User: A phenylalanine sits on a helix of the Methanobrevibacter cell division protein SepF, its greasy ring set among acidic neighbours. I want to understand how an antibody Fv might fit this surface.

The target sequence: MSFIDTLKRSLGFDEETREPVTSEYADDILENDFYIAPEQPFYEIILIRPRTVDDMDYVFDQIVEENNPVIVDLAFLENEGPDPFQMAGEKIKILRKEYKAEAISLCKGPDKNMIILTPPRIKIIKKE

The starting Fv: VH: QVQLKQSDAELVKPGASVKISCKASGYNSRRSFMHWVKQKPEQGLDWIGYIFPGSGFTKYNEKFKDKVTLTADKSSSTASMHLNSLTSEDSAVYFCKRMFRDHEYWGQGTTLTVSS VL: DILMTQSHKFMSTSVGDRVSITCKASQDIGNDLAWYQQKPGRSPKVLIYSARLRATGVPDRFTGSGSGTDFTLTISNVQSEDLTDYFCQQDYDDPWTFGVGTKLELK

In silico complex, binder last:
């Protein structure tokens, strides 16, 4: 199995795009008689570019303990070589399998390889 | 320091039921699964299933779905495995396992002996 | 279920030797394979995850290799504490399954 194929499997790209239009716009705040405010005062989306594999510990803590989405730019680790990149991929796999996080690629270019990781309570909706 | 402490060895008769417990200490995230594994010397290791202590969600290996019930008590940081209708085939060492980040932590094992 | 086969239940070796333990999956599992060590009366300890990545604190003499269906754990410069049991395990698909183990013995 190629290195690229291993990464794609680790990230778990979702190929399905058939979401009903009305379900994408379903109002999840929409009790006309009352409004239930979120318990958190703010939602944070964390952006990090790990420079070592150990920087992924912060990503774990944000997803698992803080319930925050994280945008991870893997470009630095990818440039360090196949081993650091594969180790980061394995940690993302653990987040997906053991913690039910979602992972979706945002962009890939010469100096960036960005994915978004979300905790189970935050669903990513792809709108075409 | 993360630790998983399991209940003591059990000697039980066929047809009985038993509860094996696993208490987490040190770090105990409600957002990581507690896994259970069976080990027989001749047959190796079998994954039994897991429980998500936060919600109580469980998943079972089909092989064990009619034998095993997994529960968790968040207030005591204790997960439990209930085995019913015991036979000699259930004699084994049972382990609990969980993750903290990417590190695995195993209980010490609980030996179950089913004997007439 | 994915069957994990370790072809040798026992292997004889000497301290200082190099030994290789094999594991075969019944289908392509990519790199989704772990190697465990288990000493008598103890719980399993992960040595290698993702086929080749050494777990924290595991000595360099333990090396994992392979992908797809054929996997190998290699122990170079065998130490006396290495004369114990080794299992492979796949986490590609539920249910997770284990090899029956290979016991390293003194020649």
């Amino acid at each position: 199995m190629s290195f690229i194929d291993t990464l794609k499997r680790s990230l778990g790209f979702d190929e399905e795009t058939r979401e009903p239009v009305t379900s994408e716009y379903a109002d999840d705040i929409l009790e006309n008689d009352f409004y239930i405010a979120p318990e958190q005062p703010f939602y944070e989306i964390i952006l990090i570019r790990p420079r070592t594999v150990d920087d992924m510990d912060y990503v774990f803590d944000q997803i698992v303990e803080e319930n925050n989405p994280v945008i991870v730019d893997l470009a630095f680790l990818e440039n360090e070589g196949p081993d650091p990149f594969q180790m980061a991929g394995e940690k993302i796999k653990i987040l997906r399998k053991e913690y039910k996080a979602e992972a979706i690629s945002l962009c890939k270019g010469p100096d960036k390889n960005m994915i978004i990781l979300t905790p189970p309570r935050i669903k990513i909706i792809k709108k075409e | 320091q993360v630790q998983l402490k399991q209940s003591d060895a059990e000697l039980v008769k066929p047809g009985a039921s038993v509860k094996i417990s696993c208490k987490a200490s040190g770090y105990n995230s409600r957002r990581s699964f507690m896994h259970w594994v069976k080990q027989k010397p001749e047959q190796g290791l079998d994954w039994i299933g897991y429980i998500f202590p936060g919600s109580g969600f469980t998943k079972y290996n089909e092989k064990f779905k009619d034998k095993v019930t997994l529960t968790a008590d968040k207030s005591s940081s204790t997960a439990s495995m209930h085995l019913n209708s015991l036979t000699s085939e259930d004699s084994a060492v049972y382990f609990c396992k969980r993750m903290f980040r990417d590190h695995e932590y195993w209980g010490q094992g609980t030996t179950l002996t089913v004997s007439s | 279920d994915i069957l994990m086969t370790q072809s040798h239940k026992f292997m004889s070796t000497s301290v200082g030797d190099r030994v290789s333990i094999t594991c075969k999956a019944s289908q392509d599992i990519g790199n989704d394979l772990a190697w465990y060590q288990q000493k008598p009366g103890r719980s399993p300890k992960v040595l290698i995850y993702s086929a080749r990545l050494r777990a924290t604190g595991v000595p360099d003499r333990f090396t994992g290799s392979g992908s797809g269906t054929d996997f190998t754990l290699t122990i170079s410069n065998v130490q006396s504490e290495d004369l114990t049991d080794y299992f492979c395990q796949q986490d590609y698909d539920d249910p997770w399954t284990f090899g029956v183990g290979t016991k390293l013995e003194l020649k």

Advisor: That residue is the target's F60. Everything I say about structures and binding comes from computed predictions, not measurements. Antibody residues are marked VH or VL and numbered sequentially along each chain. Each step is compared with the baseline, the best design so far, beginning with your Fv, which the model cannot place confidently on SepF.

User: What does VH S32->Y do?

Advisor: It scores below the baseline and is dropped. The swap puts a large aromatic ring in CDR-H1, but neither version has a reliable pose, so contacts cannot explain the decline.

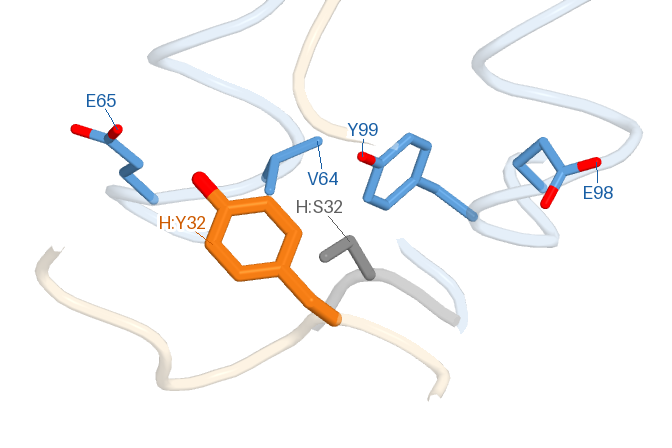
VH S32->Y near target V64, E65, E98 and Y99, with the old side chain gray, the new one orange and target residues blue. Here and below, any dashes link polar atoms that lie close in one sampled model; the text counts only contacts that most of the models share.

User: And VL S50->D?

Advisor: That ranks worse, so serine stays. CDR-L2 gains a negative charge, which might be unwelcome on an acidic target, but without a settled pose that is conjecture.

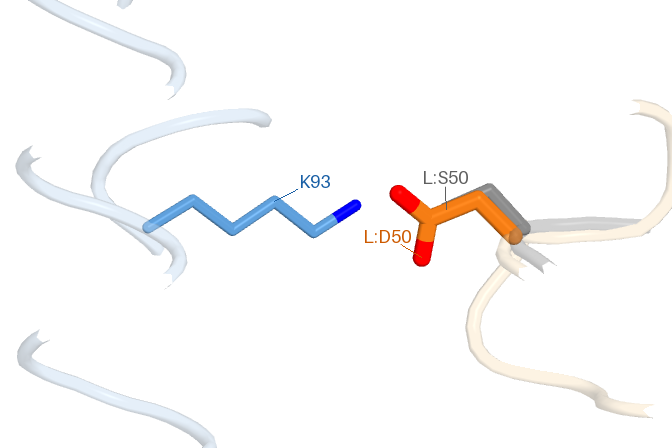
VL S50->D, overlaid, with target K93.

User: How about VL L53->Q?

Advisor: It is inferior by the score. A polar amide replaces a hydrophobic side chain in CDR-L2, and the Fv's placement remains uncertain. Leucine is retained.

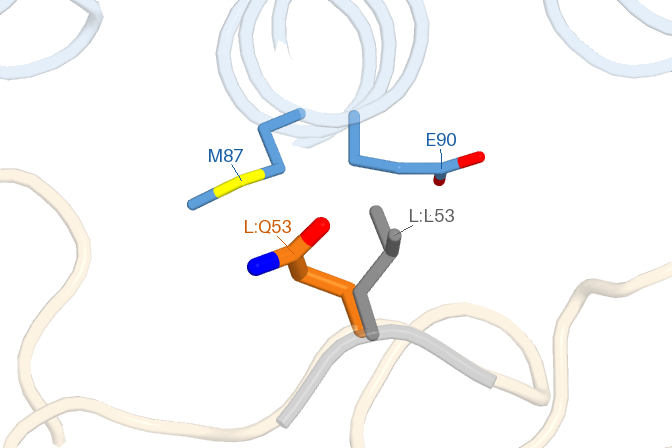
VL L53->Q, overlaid, with target M87 and E90.

User: What about VH M99->Y/VL D91->Y?

Advisor: The pair scores below the baseline and is discarded. CDR-H3 and CDR-L3 each gain a tyrosine, yet no dependable pose appears, and neither swap can be blamed individually.

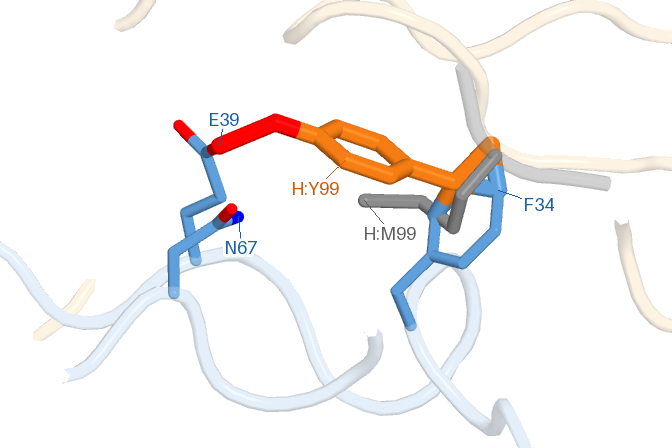
VH M99->Y, overlaid, with target F34, E39 and N67.

User: And VH S29->E/VL L53->K?

Advisor: By the model, this Fv is less likely to bind. It adds an acid to CDR-H1 and a base to CDR-L2, with no trustworthy contacts to separate their effects. Both are left behind.

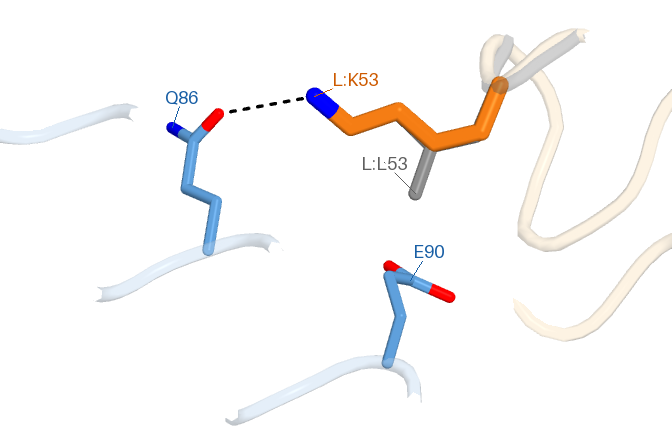
VL L53->K, overlaid, with target Q86 and E90.

User: What happens with VH D102->P?

Advisor: It ranks worse. Proline removes a charge and a backbone hydrogen-bond donor while constraining CDR-H3, but the pose is too uncertain to say which matters. The starting Fv remains the baseline.

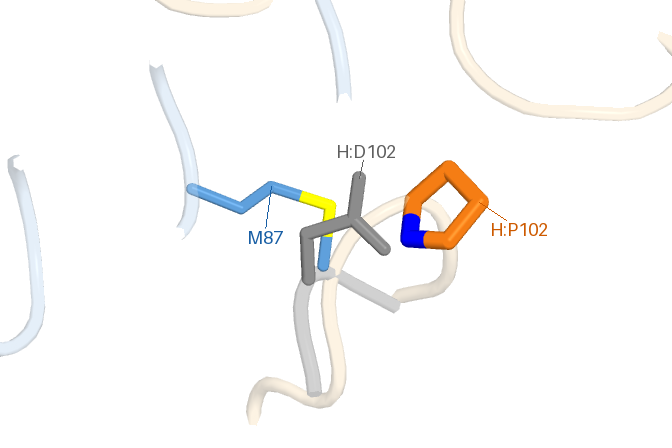
VH D102->P, overlaid, with target M87.

User: How does VH M99->Y/R101->Y fare?

Advisor: It scores above the baseline and replaces it, and a confident pose now emerges. In CDR-H3, VH Y99 rests against target I94 and E98. VH Y101 lies against target F60 and D61 and hydrogen-bonds to D61, while its backbone bonds to the target's own Y99.

Tyrosine plausibly suits this mixed surface, offering a ring for hydrophobic patches and a hydroxyl for acids. The credit belongs to the pair, since neither swap appears alone.

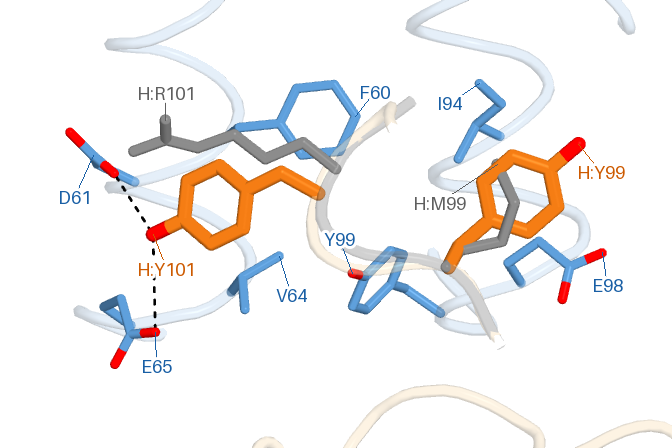
VH M99->Y/R101->Y, overlaid, with target F60, D61, V64, E65, I94, E98 and Y99.

User: What about VH F52->I?

Advisor: It ranks far worse, and the confident pose disappears. This CDR-H2 phenylalanine has no consistent target contact in the baseline, so the contacts do not account for the loss. Its ring may support the neighbouring loops in a way branched isoleucine cannot. Phenylalanine stays.

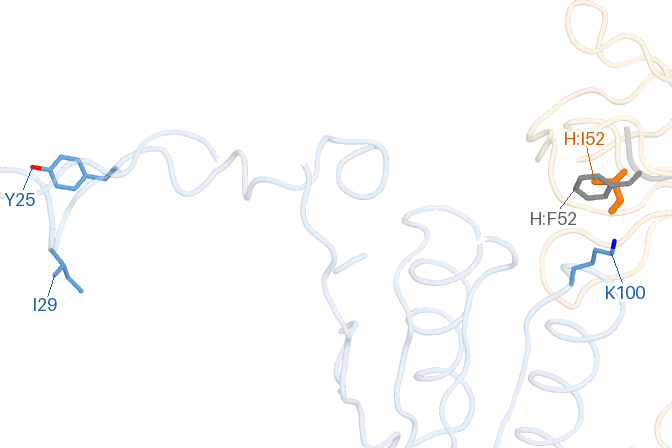
VH F52->I with target Y25, I29 and K100.

User: And VH F33->L?

Advisor: Leucine is superior by the score and joins the baseline. Like phenylalanine, it lies against target E98 and K100 and makes a backbone-to-backbone hydrogen bond with E98. The pose shifts, though: VH Y50 gains a hydrogen bond to target K100, and the VL D91 backbone gains one to target K97. The smaller CDR-H1 side chain may let the surrounding loops settle better.

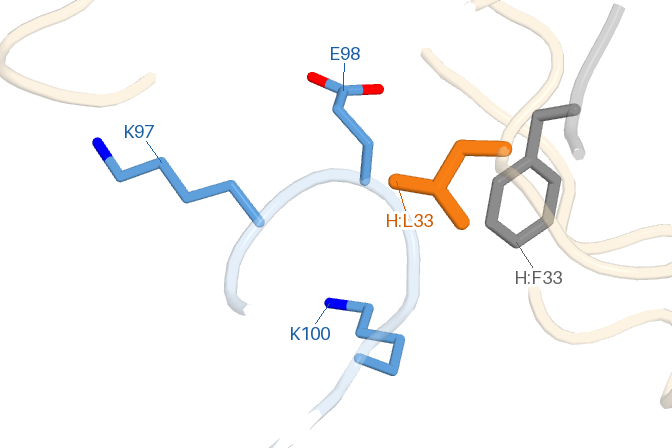
VH F33->L with target K97, E98 and K100.

User: What does VL L53->A do?

Advisor: It scores below the baseline, so leucine is kept. Leucine nestles against target Q86 and M87, whereas alanine only grazes target E90. As the pose moves, VH R30 gains a salt bridge to target E65, but VH R31 loses its hold on target V64 and VH H35 its packing on target E98. Hydrophobic bulk here probably steadies the Fv, which also fits the earlier glutamine and lysine results.

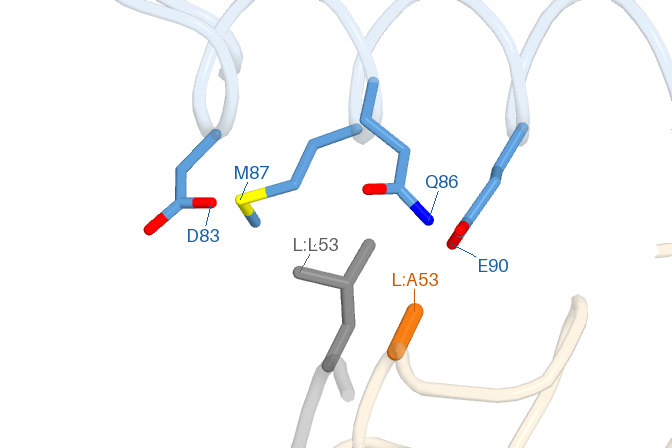
VL L53->A with target D83, Q86, M87 and E90.

User: How about VH Y101->F/VL D32->W?

Advisor: The model finds this far less likely to bind, and no reliable pose survives. Phenylalanine lacks the hydroxyl that can bond to target D61. Tryptophan in CDR-L1 relieves a like-charge approach to target E90, but forfeits the aspartate's salt bridge with target K93. Either loss, or the tryptophan's bulk, could be responsible. Neither swap carries forward.

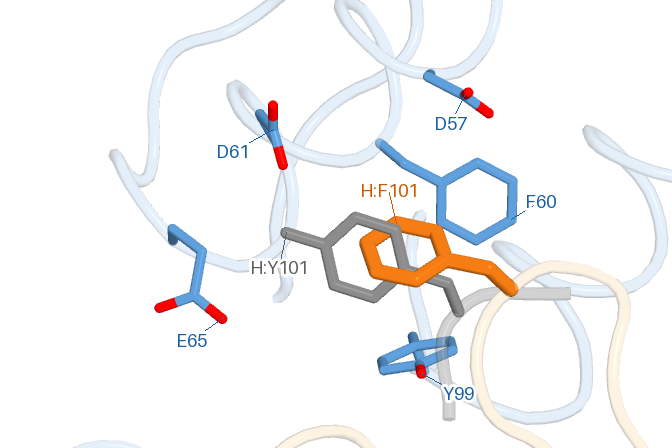
VH Y101->F, overlaid, with target D57, F60, D61, E65 and Y99.

User: And VH R31->K?

Advisor: It ranks better and becomes the baseline. The contacts do not explain why. Arginine in this CDR-H1 position forms a salt bridge with target E65, hydrogen-bonds to the target V64 backbone and leans on V64 and Y99. Lysine keeps the positive charge but only brushes target V64, E98 and Y99. That salt bridge appears dispensable.

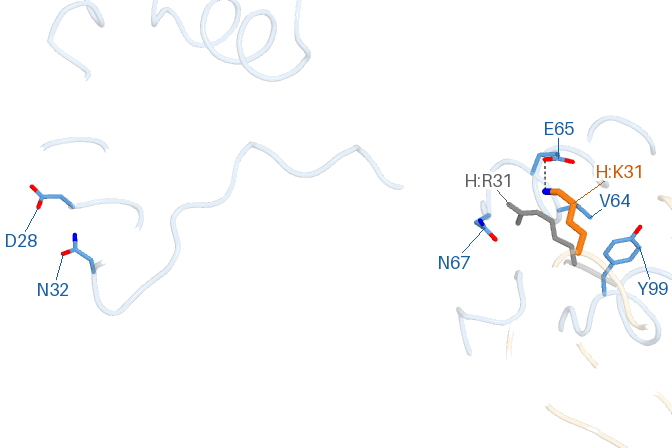
VH R31->K with target D28, N32, V64, E65, N67 and Y99.

User: What about VH F52->Y?

Advisor: It scores about level with the baseline, which stays unchanged. Phenylalanine by now rests on target K100, while tyrosine lightly skims target Y99, K100 and P120. VH K31 gains packing on target Y99, but the VH Y99 backbone loses its hydrogen bond to that residue. Set beside isoleucine, this suggests that the ring matters and the hydroxyl adds little.

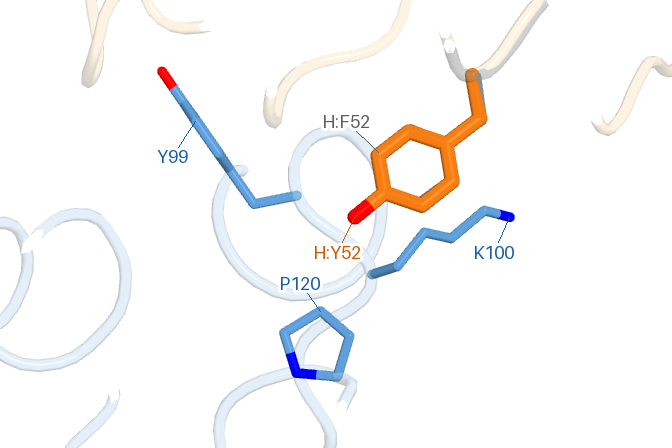
VH F52->Y, overlaid, with target Y99, K100 and P120.

User: What does VH D102->S do?

Advisor: Serine scores above the baseline and is adopted. Both side chains sit against target F60, and a hydrogen bond to target K91 replaces the salt bridge. A neutral hydroxyl may be easier to bury beside that ring than a carboxylate, while still partnering the lysine. Proline, which ranks worse in the starting Fv, offers no such hydroxyl.

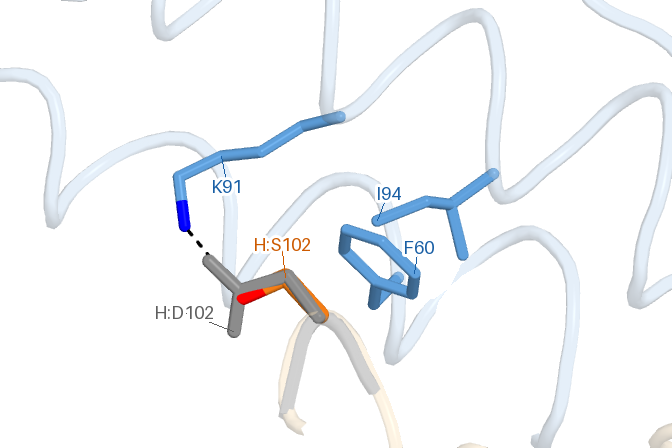
VH D102->S, overlaid, with target F60, K91 and I94.

User: Where does that leave the design?

Advisor: The best overall carries VH R31->K/F33->L/M99->Y/R101->Y/D102->S, with VL unchanged. It ranks far better than the start and has a confidently predicted interface.

Its sequence: VH: QVQLKQSDAELVKPGASVKISCKASGYNSRKSLMHWVKQKPEQGLDWIGYIFPGSGFTKYNEKFKDKVTLTADKSSSTASMHLNSLTSEDSAVYFCKRYFYSHEYWGQGTTLTVSS VL: DILMTQSHKFMSTSVGDRVSITCKASQDIGNDLAWYQQKPGRSPKVLIYSARLRATGVPDRFTGSGSGTDFTLTISNVQSEDLTDYFCQQDYDDPWTFGVGTKLELK

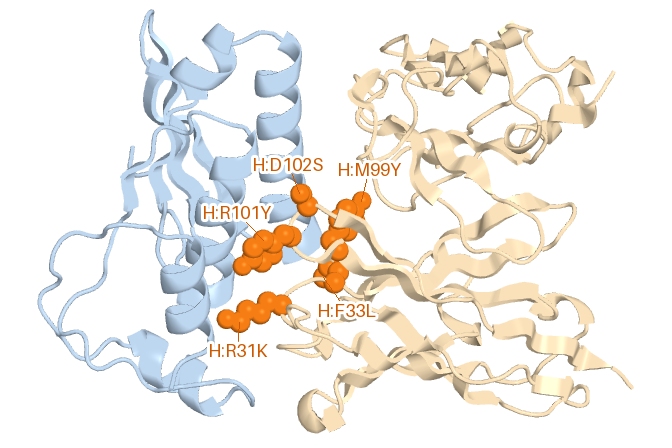
The whole final complex, with the target pale blue, the Fv pale orange and side chains that differ from the start as orange spheres.

User: So what does this target want from a binder?

Advisor: The predictions favor aromatic and small polar side chains across its helices. In CDR-H3, that means VH Y99 on target I94 and E98, VH Y101 on target F60, D61 and V64, and neutral VH S102 beside target F60 and K91.

Around target E98 and K100, they favor leucine over phenylalanine at VH 33 and an aromatic ring at VH 52, with hydrogen bonds from VH H35 and Y50. Lysine is preferred to arginine at VH 31, and in the final model it reaches target V64 and bonds to its backbone.

The light chain supplies hydrophobic VL L53 against target Q86 and M87. VL S50 and R52 hydrogen-bond to target Q86, R52 also pairs with target D83, and VL D32 and D91 form salt bridges with target K93. These polar contacts are modelled, but their individual worth is not established.

The predictions argue against shrinking VL L53 or making it polar, removing the ring at VH 52, putting proline at VH 102, and combining VH Y101->F with VL D32->W. They also caution against prizing every salt bridge, since two favored swaps each give one up.